The target was prefoldin subunit beta from an Archaeoglobi archaeon: MAARELSPELQHRLQQLQQIYNQLQALISQKTQIELMLRETENALRELEKLGDDAEVYKNLGSIMLRVEKKKLEDELREKKEDLEVRVKTLERQEKKLQERYRTLEEQIRSSMGLGAPSGG

The starting binder was a nanobody, numbered here sequentially rather than by an antibody scheme: QVQLQESGGGLVQAGGSLRLSCAASGSIFSTNFVGWYRQAPGKQREFVAISFVTLTLYAGSVKGRFTISRDNAKNTVYLQMNSLEPEDTAVYYCNVLMPYGNYWGQGTQVTVSA

Predicted starting complex, target first:
Amino acid sequence: MAARELSPELQHRLQQLQQIYNQLQALISQKTQIELMLRETENALRELEKLGDDAEVYKNLGSIMLRVEKKKLEDELREKKEDLEVRVKTLERQEKKLQERYRTLEEQIRSSMGLGAPSGG
Amino acid sequence: QVQLQESGGGLVQAGGSLRLSCAASGSIFSTNFVGWYRQAPGKQREFVAISFVTLTLYAGSVKGRFTISRDNAKNTVYLQMNSLEPEDTAVYYCNVLMPYGNYWGQGTQVTVSA
């Protein structure tokens, strides 16, 4: 191997770090989208709770609007809220795991370059 | 399609400074390792600097004198070269490490006169 090139081992670790980072960014993007949906669901529930029991409420299905019972819509939105909360928690757990893997590999890369001959970074 | 274009090379006196730029045709720098390599006449291409997120690596021969940086909004990577010596004379190449291989620019000549 030429003295000035990165070793094959180091190049492999760099590629692994890149892979983990890309996975982390995709997961953060997905989590952000789910958090937005959760916030929208919470807002809708708050507005519905302000209305009287006999209020006419409509569900937007894109091409049509359907009249629904207020209580039935509230139950649907509460279930959706619970599902979204579980999905956010799952994504947060996965994000934490990927962040720890990233930090561990990054430190191994820094150490293999001799930058922390005492490991203190 | 990825295209990399280096600029900023030229002739400079020993002790002087140059800043190289590498522009990409797309948003590839924020998610990939980017770097600079150089090749002097009759020598093998050698690593100069690599950057990824907060990780920055330098060849020992340039450490403390060269600084890699990037502006992700402009899709541009820079190499600030200070305290240049004649031994830094080379064609400098921008590089991006992609999952299936490396992409290279055409190079920019840096010549450091005594």
């Amino acid at each position: 191997m030429a003295a000035r090139e990165l070793s094959p081992e180091l190049q492999h670790r760099l590629q692994q770090l890149q892979q983990i980072y890309n996975q982390l960014q995709a997961l953060i993007s997905q989590k952000t989208q789910i958090e937005l949906m959760l916030r929208e669901t919470e807002n809708a529930l708050r507005e519905l709770e302000k209305l009287g029991d006999d209020a006419e409420v409509y569900k937007n299905l894109g091409s049509i609007m359907l009249r629904v019972e207020k209580k039935k819509l509230e139950d649907e939105l509460r279930e959706k809220k619970e599902d979204l909360e579980v999905r956010v928690k799952t994504l947060e757990r996965q994000e934490k795991k990927l962040q720890e893997r990233y930090r561990t590999l990054e430190e191994q890369i820094r150490s293999s370059m001799g930058l922390g001959a005492p490991s203190g970074g | 399609q990825v295209q990399l274009q280096e600029s900023g090379g030229g002739l400079v006196q020993a002790g002087g400074s140059l800043r190289l730029s590498c522009a990409a045709s797309g948003s590839i720098f924020s998610t990939n390792f980017v770097g600079w390599y150089r090749q002097a006449p009759g020598k093998q291409r050698e690593f100069v600097a690599i950057s990824f997120v907060t990780l920055t690596l330098y060849a020992g021969s340039v450490k403390g004198r060269f600084t890699i940086s990037r502006d992700n909004a402009k899709n541009t990577v820079y190499l600030q070269m200070n305290s240049l010596e004649p031994e830094d004379t080379a064609v400098y190449y921008c590089n991006v490490l992609m999952p299936y291989g490396n992409y290279w620019g055409q190079g920019t000549q840096v010549t450091v006169s005594a």

The site lay mainly on two helical stretches of the target, Gln11 to Asn22 and Tyr102 to Met113. Binder Phe33 in CDR1 and Phe52 in CDR2 together covered target Leu14, Leu17, Gln18 and Tyr21, while binder Leu97 in CDR3 made a backbone hydrogen bond with target Gln18. All structures and binding outcomes here were computed predictions, and none was measured experimentally.

Relative to the starting design, Phe52→Thr/Val53→Ile was predicted to disfavor complex formation. The Phe52 ring had lain against target Leu17, Gln18, Tyr21 and Tyr102, with binder Val53 also on Tyr21. Threonine may be too small for that surface, but no reliable pose emerged.

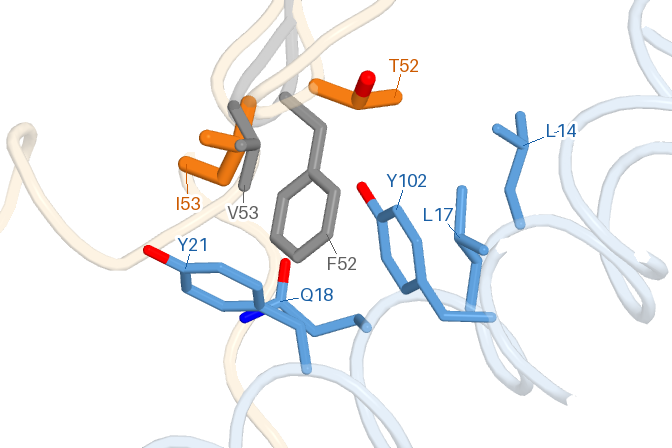
Phe52→Thr/Val53→Ile, with old side chains in gray, new ones in orange, and target residues including Leu17, Gln18 and Tyr21 in blue. The close-ups each come from a single predicted structure, whose polar contacts are dashed; only those that persist from model to model count as bonds in the text.

The Pro99→Gln/Tyr100→Ser variant was predicted to bind far more strongly, and became the current lead. Pro99 had only grazed the target, whereas Gln99 hydrogen-bonded to target Gln15 and Gln19, and binder Phe33 gained a backbone hydrogen bond with target Gln18. Replacing proline frees a backbone NH and relaxes the loop, which may suit this glutamine-rich helix. Neither residue at 100 made a lasting contact, though an indirect contribution remained possible.

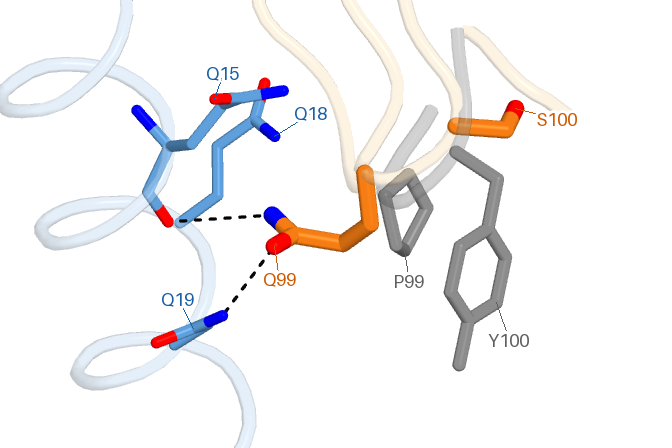
Pro99→Gln/Tyr100→Ser beside target Gln15, Gln18 and Gln19.

With Val53→Tyr/Thr54→Ser, the binder was expected to grip the target worse than the current lead did. Tyrosine rested on target Tyr21 just as valine had, and position 54 stayed marginal, so the contacts offered no clear explanation.

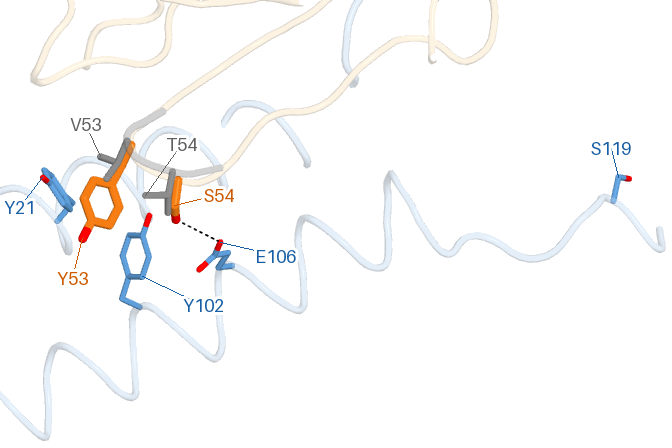
Val53→Tyr/Thr54→Ser near target Tyr21, Tyr102 and Glu106.

Against the current lead, Asn32→Leu/Leu55→Tyr strongly disfavored the modelled complex. Leu32 spread over target Leu17, Gln18 and Tyr21, and binder Tyr55 hydrogen-bonded to target Arg110, where leucine had only packed. However, the pose shifted, and binder Phe33 lost target Leu17 and Gln18. The new contacts may have come at the expense of better ones.

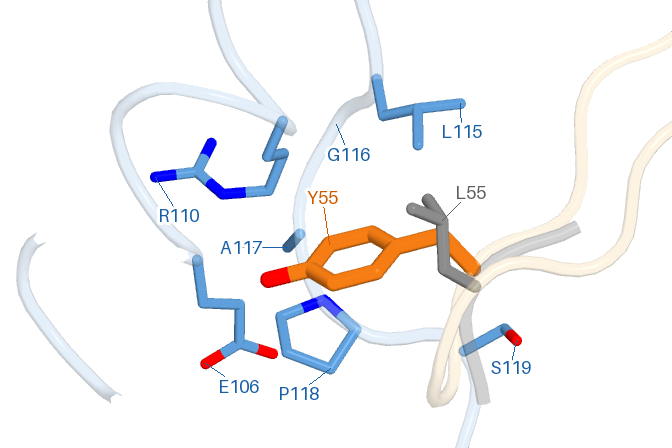
Leu55→Tyr near target Arg110, Leu115 and Pro118, with the old binder overlaid on the new pose.

The Phe33→Gly/Val53→Tyr variant was computed to bind far less strongly, and could not be placed with confidence. Glycine removed the ring that had covered target Leu14, Leu17 and Gln18. Tyr53 had already appeared in a milder loss, which cast suspicion on the missing ring.

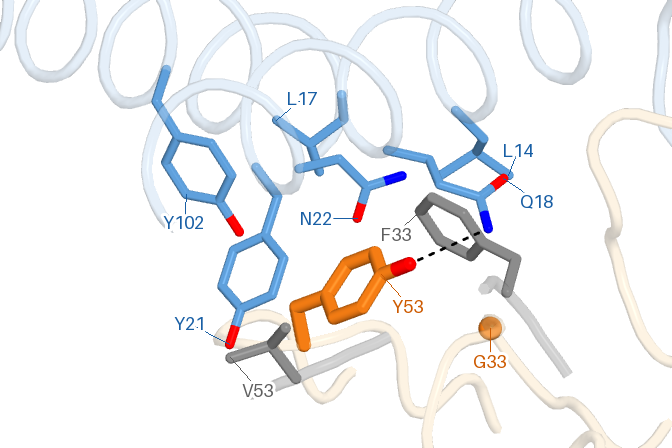
Phe33→Gly/Val53→Tyr with target Leu14, Leu17, Gln18 and Tyr21.

With Phe52→Thr/Leu97→Asn, the predicted grip was far worse, and the pose was again uncertain. Leu97 had sat against target Gln11, Leu14 and Gln15. Swapping both it and Phe52 for small polar residues probably stripped hydrophobic cover from two parts of the same helix.

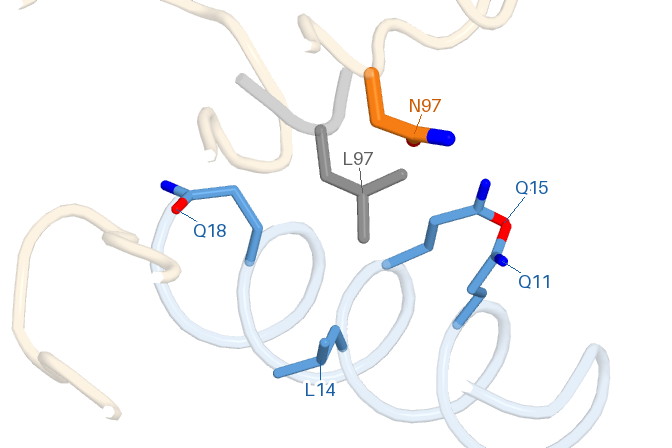
Leu97→Asn with target Gln11, Leu14, Gln15 and Gln18.

Thr31→Gln/Ile50→Thr was predicted to favor complex formation, and both mutations joined Gln99 and Ser100 in the current lead. Thr31 had only brushed target Asn22, while the longer glutamine lay against it and made a backbone hydrogen bond. Thr50 gave up the isoleucine's contact with target Leu14, which binder Leu57 now reached, and binder Asn32 engaged target Gln18. A better seated CDR1 was a plausible cause, though the two mutations were not separated.

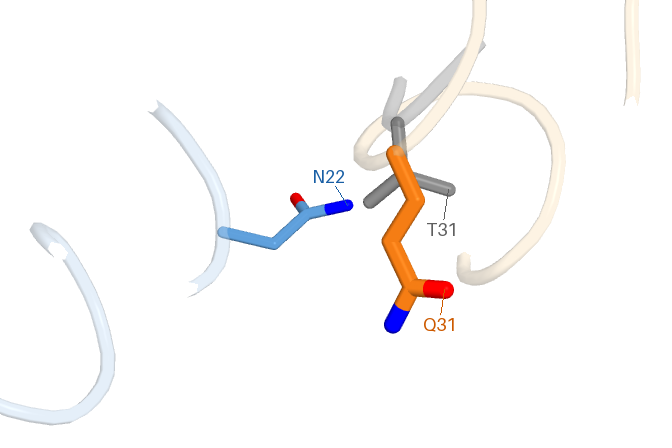
Thr31→Gln beside target Asn22.

The Gln31→Asn/Phe52→Gly variant was expected to bind less strongly than this new lead. The shorter Asn31 traded target Asn22 for a backbone hydrogen bond with Gln18. Binder Gly52 kept none of the ring's packing against target Leu17, Gln18 and Tyr21, and new contacts from binder Thr54 to target Tyr102 apparently did not compensate.

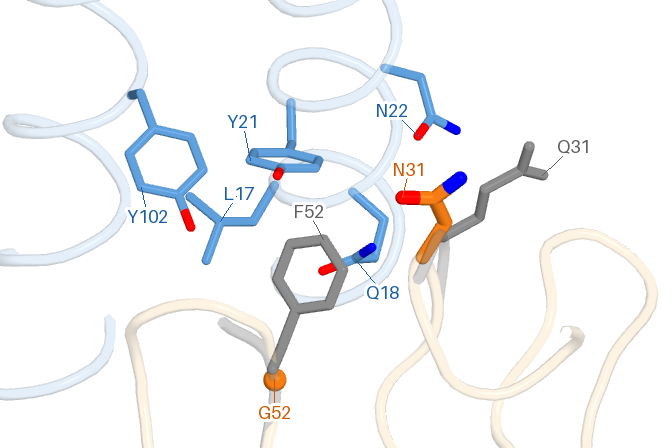
Gln31→Asn/Phe52→Gly near target Leu17, Gln18, Tyr21 and Asn22.

With Phe33→Pro/Asn102→Gln, the modelled binder held the target less well. Binder Gln102 preserved the hydrogen bond to target Gln11, but binder Pro33 scarcely reached target Leu14 and Gln18, and the pose moved. Proline has neither an aromatic ring nor a backbone NH, and either absence could have mattered.

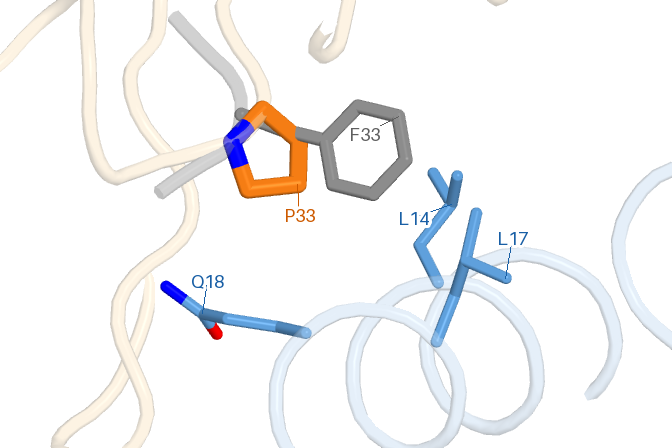
Phe33→Pro with target Leu14, Leu17 and Gln18.

Relative to the current lead, Leu57→Gly/Gln99→Leu was computed to disfavor the complex. Leu57 had bridged the two helices through target Leu14, Ile109 and Met113, a hydrophobic patch that glycine could hardly fill. Binder Leu99 still lay against target Gln19, but without an amide it lost the hydrogen bond there.

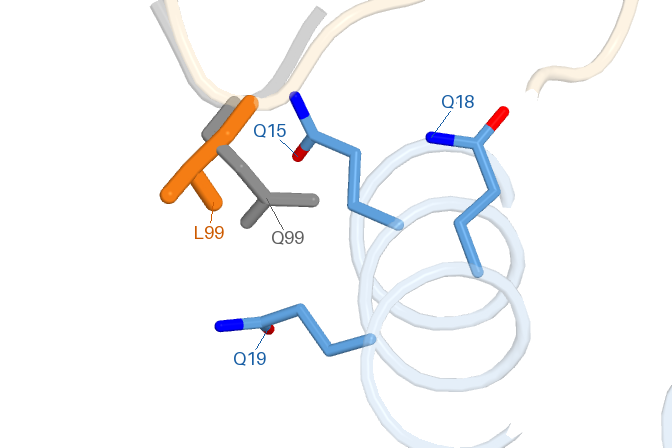
Gln99→Leu beside target Gln15, Gln18 and Gln19.

The Val53→Trp/Gln99→His variant was predicted to bind more weakly. His99 kept a backbone hydrogen bond with target Gln15 but let go of Gln19. Binder Trp53, like valine, found only target Tyr21, and its bulk may have disturbed neighboring Phe52, which lost target Leu17.

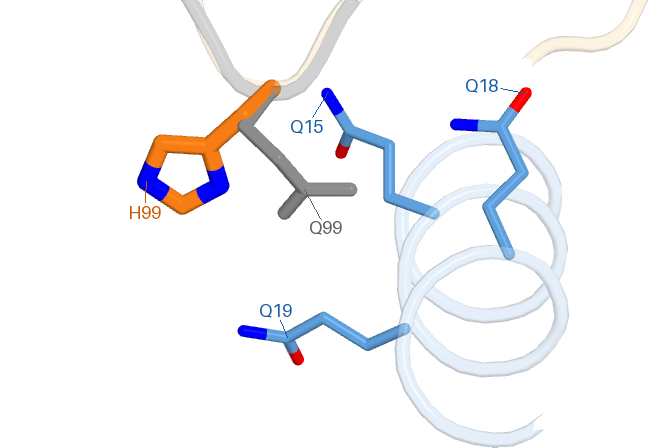
Gln99→His beside target Gln15, Gln18 and Gln19.

With Gln31→Ile/Leu97→Arg, the expected grip was far poorer. Position 31 moved from target Asn22 to Gln18 and Tyr21. Binder Arg97 retained the backbone hydrogen bond with target Gln18 but lost the packing against Leu14 and Gln15, suggesting that a long, charged side chain fitted badly there. Binder Phe33 also lost part of its hold.

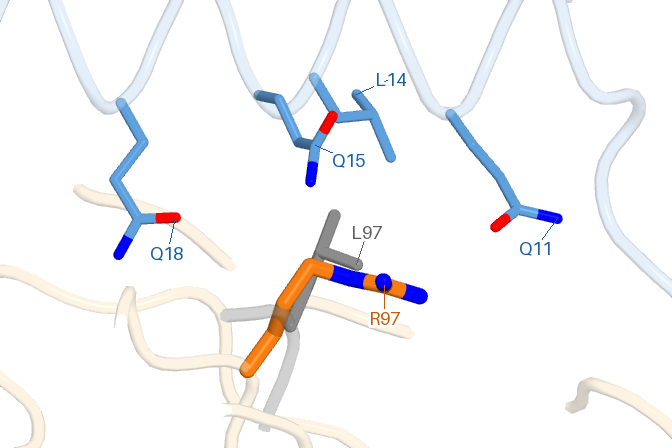
Leu97→Arg with target Gln11, Leu14, Gln15 and Gln18.

Phe52→Ile/Leu97→Met strongly disfavored the predicted complex. Both replacements were hydrophobic, so the flat ring against target Leu17 and Tyr21, or the branched leucine against target Leu14, may have mattered for its shape. There was no dependable pose to check this against.

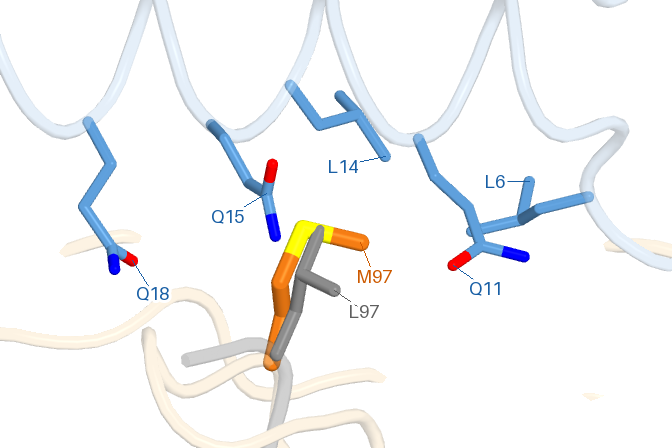
Leu97→Met near target Leu14, Gln15 and Gln18.

The Gln31→Thr/Leu97→Gln variant was computed to bind much more weakly. Restoring Thr31 gave up target Asn22, and binder Gln97 only skimmed target Gln15 and Gln18, leaving Leu14 altogether. As with arginine at 97, binder Phe33 loosened too, hinting that the leucine helped seat it.

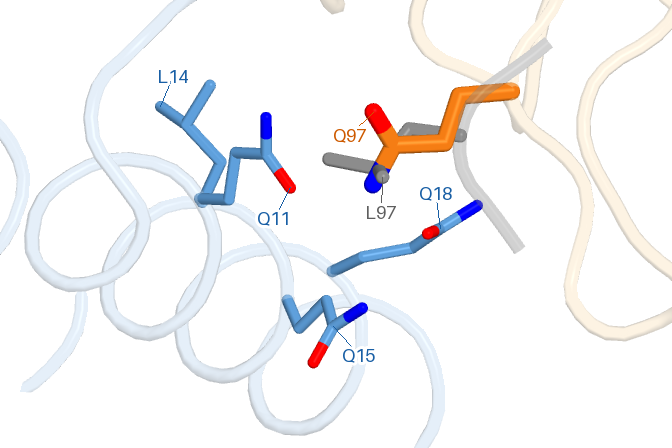
Leu97→Gln near target Leu14, Gln15 and Gln18.

With Phe52→Leu/Leu57→Glu, the binder was predicted to grip far worse. Leu52 held target Leu17 and Gln18 but no longer reached Tyr21. Binder Glu57 kept target Met113 while losing Leu14 and Ile109. The missing aromatic contact and a charge beside a hydrophobic patch could both have contributed.

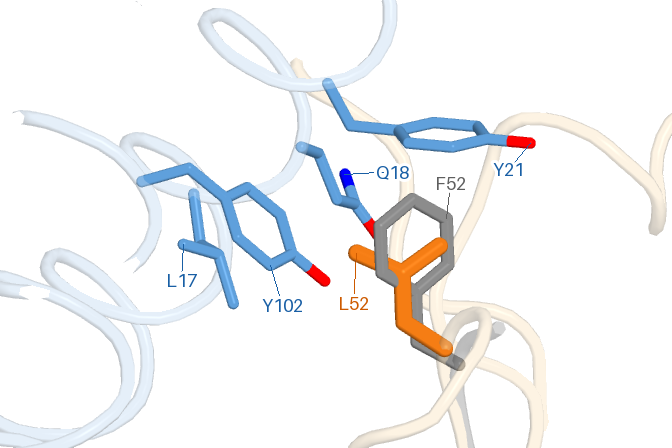
Phe52→Leu with target Leu17, Gln18, Tyr21 and Tyr102.

Compared with the current lead, Asn32→His/Gln99→Ser left predicted complex formation about the same, and was not carried forward. His32 lay against target Gln18 without the asparagine's hydrogen bond, and binder Ser99 kept only a backbone hydrogen bond with target Gln15. Unless histidine compensated, the Gln99 side chain was dispensable, and the earlier losses with Leu99 and His99 may have owed more to their partner mutations.

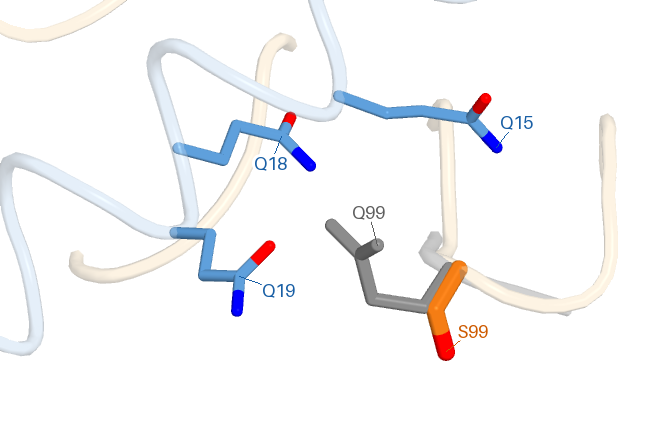
Gln99→Ser beside target Gln15, Gln18 and Gln19.

The Asn32→Asp/Asn102→Arg variant was expected to bind far less strongly. The two binder asparagines had hydrogen-bonded to target Gln18 and Gln11, respectively, and neither replacement kept its bond. Charged groups are costly to desolvate, and these neutral partners probably offered too little in return.

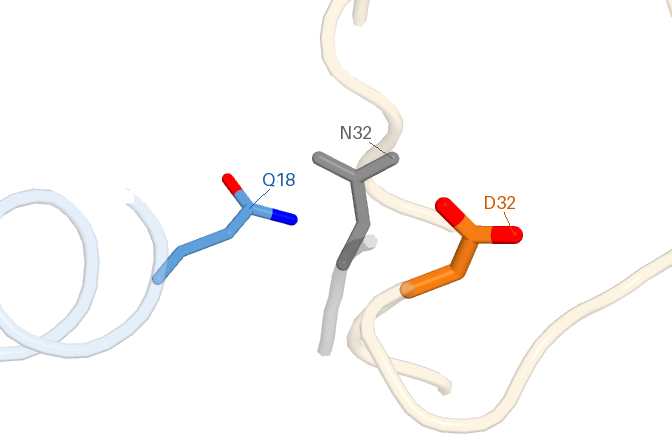
Asn32→Asp beside target Gln18.

With Phe52→Gln/Gly101→Leu, the computed grip was much weaker, and no trustworthy pose was found. A polar side chain replaced the ring that had covered target Leu17 and Tyr21. Binder Gly101 had just grazed target Gln15, and leucine there may have crowded or strained CDR3.

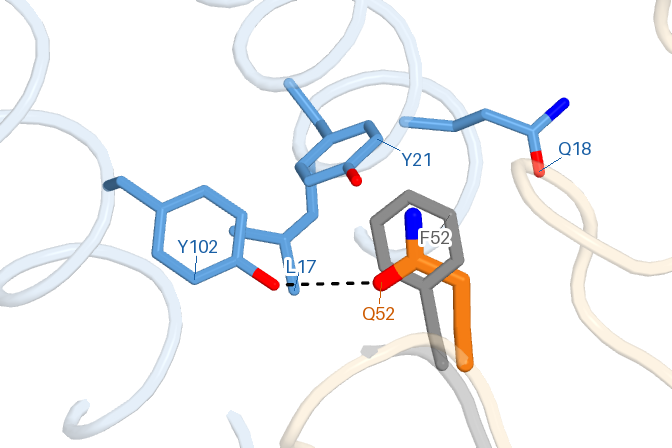
Phe52→Gln with target Leu17, Gln18, Tyr21 and Tyr102.

The best design overall carried Thr31→Gln/Ile50→Thr/Pro99→Gln/Tyr100→Ser and was predicted to bind far better than the start, through an interface modelled with moderate confidence. Its sequence was: QVQLQESGGGLVQAGGSLRLSCAASGSIFSQNFVGWYRQAPGKQREFVATSFVTLTLYAGSVKGRFTISRDNAKNTVYLQMNSLEPEDTAVYYCNVLMQSGNYWGQGTQVTVSA

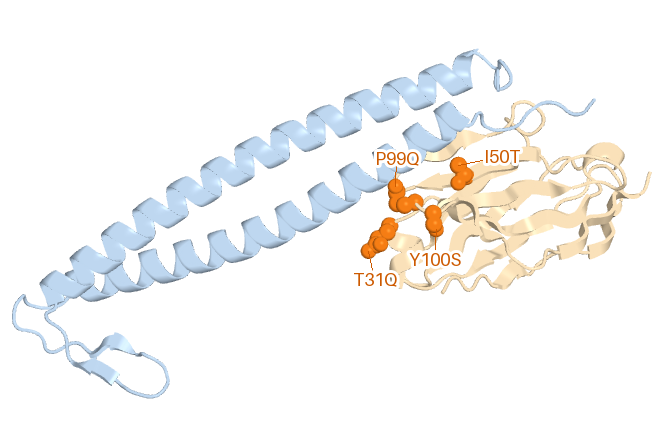
The final complex, with the target in pale blue, the binder in pale orange and side chains that differ from the start as orange spheres.

Because mutations came in pairs, the role of each position remained an inference. The predictions favored a hydrophobic center on the binder: Phe33 and Phe52 across target Leu14, Leu17, Gln18 and Tyr21, Leu97 against target Leu14 and Gln15, and Leu57 linking target Leu14 to Ile109 and Met113. Around it they favored neutral polar binder residues, with Gln31 at target Asn22, Asn32 or perhaps histidine at target Gln18, and Asn102 at target Gln11. At binder position 99, a backbone hydrogen bond with target Gln15, made by glutamine or serine but not proline, seemed more important than side-chain length. The predictions argued against shrinking the central residues, making them polar or charged, or assuming that another hydrophobic shape would serve, and they gave no support to extra bulk at binder positions 53 and 55 or to charges at 32 and 102.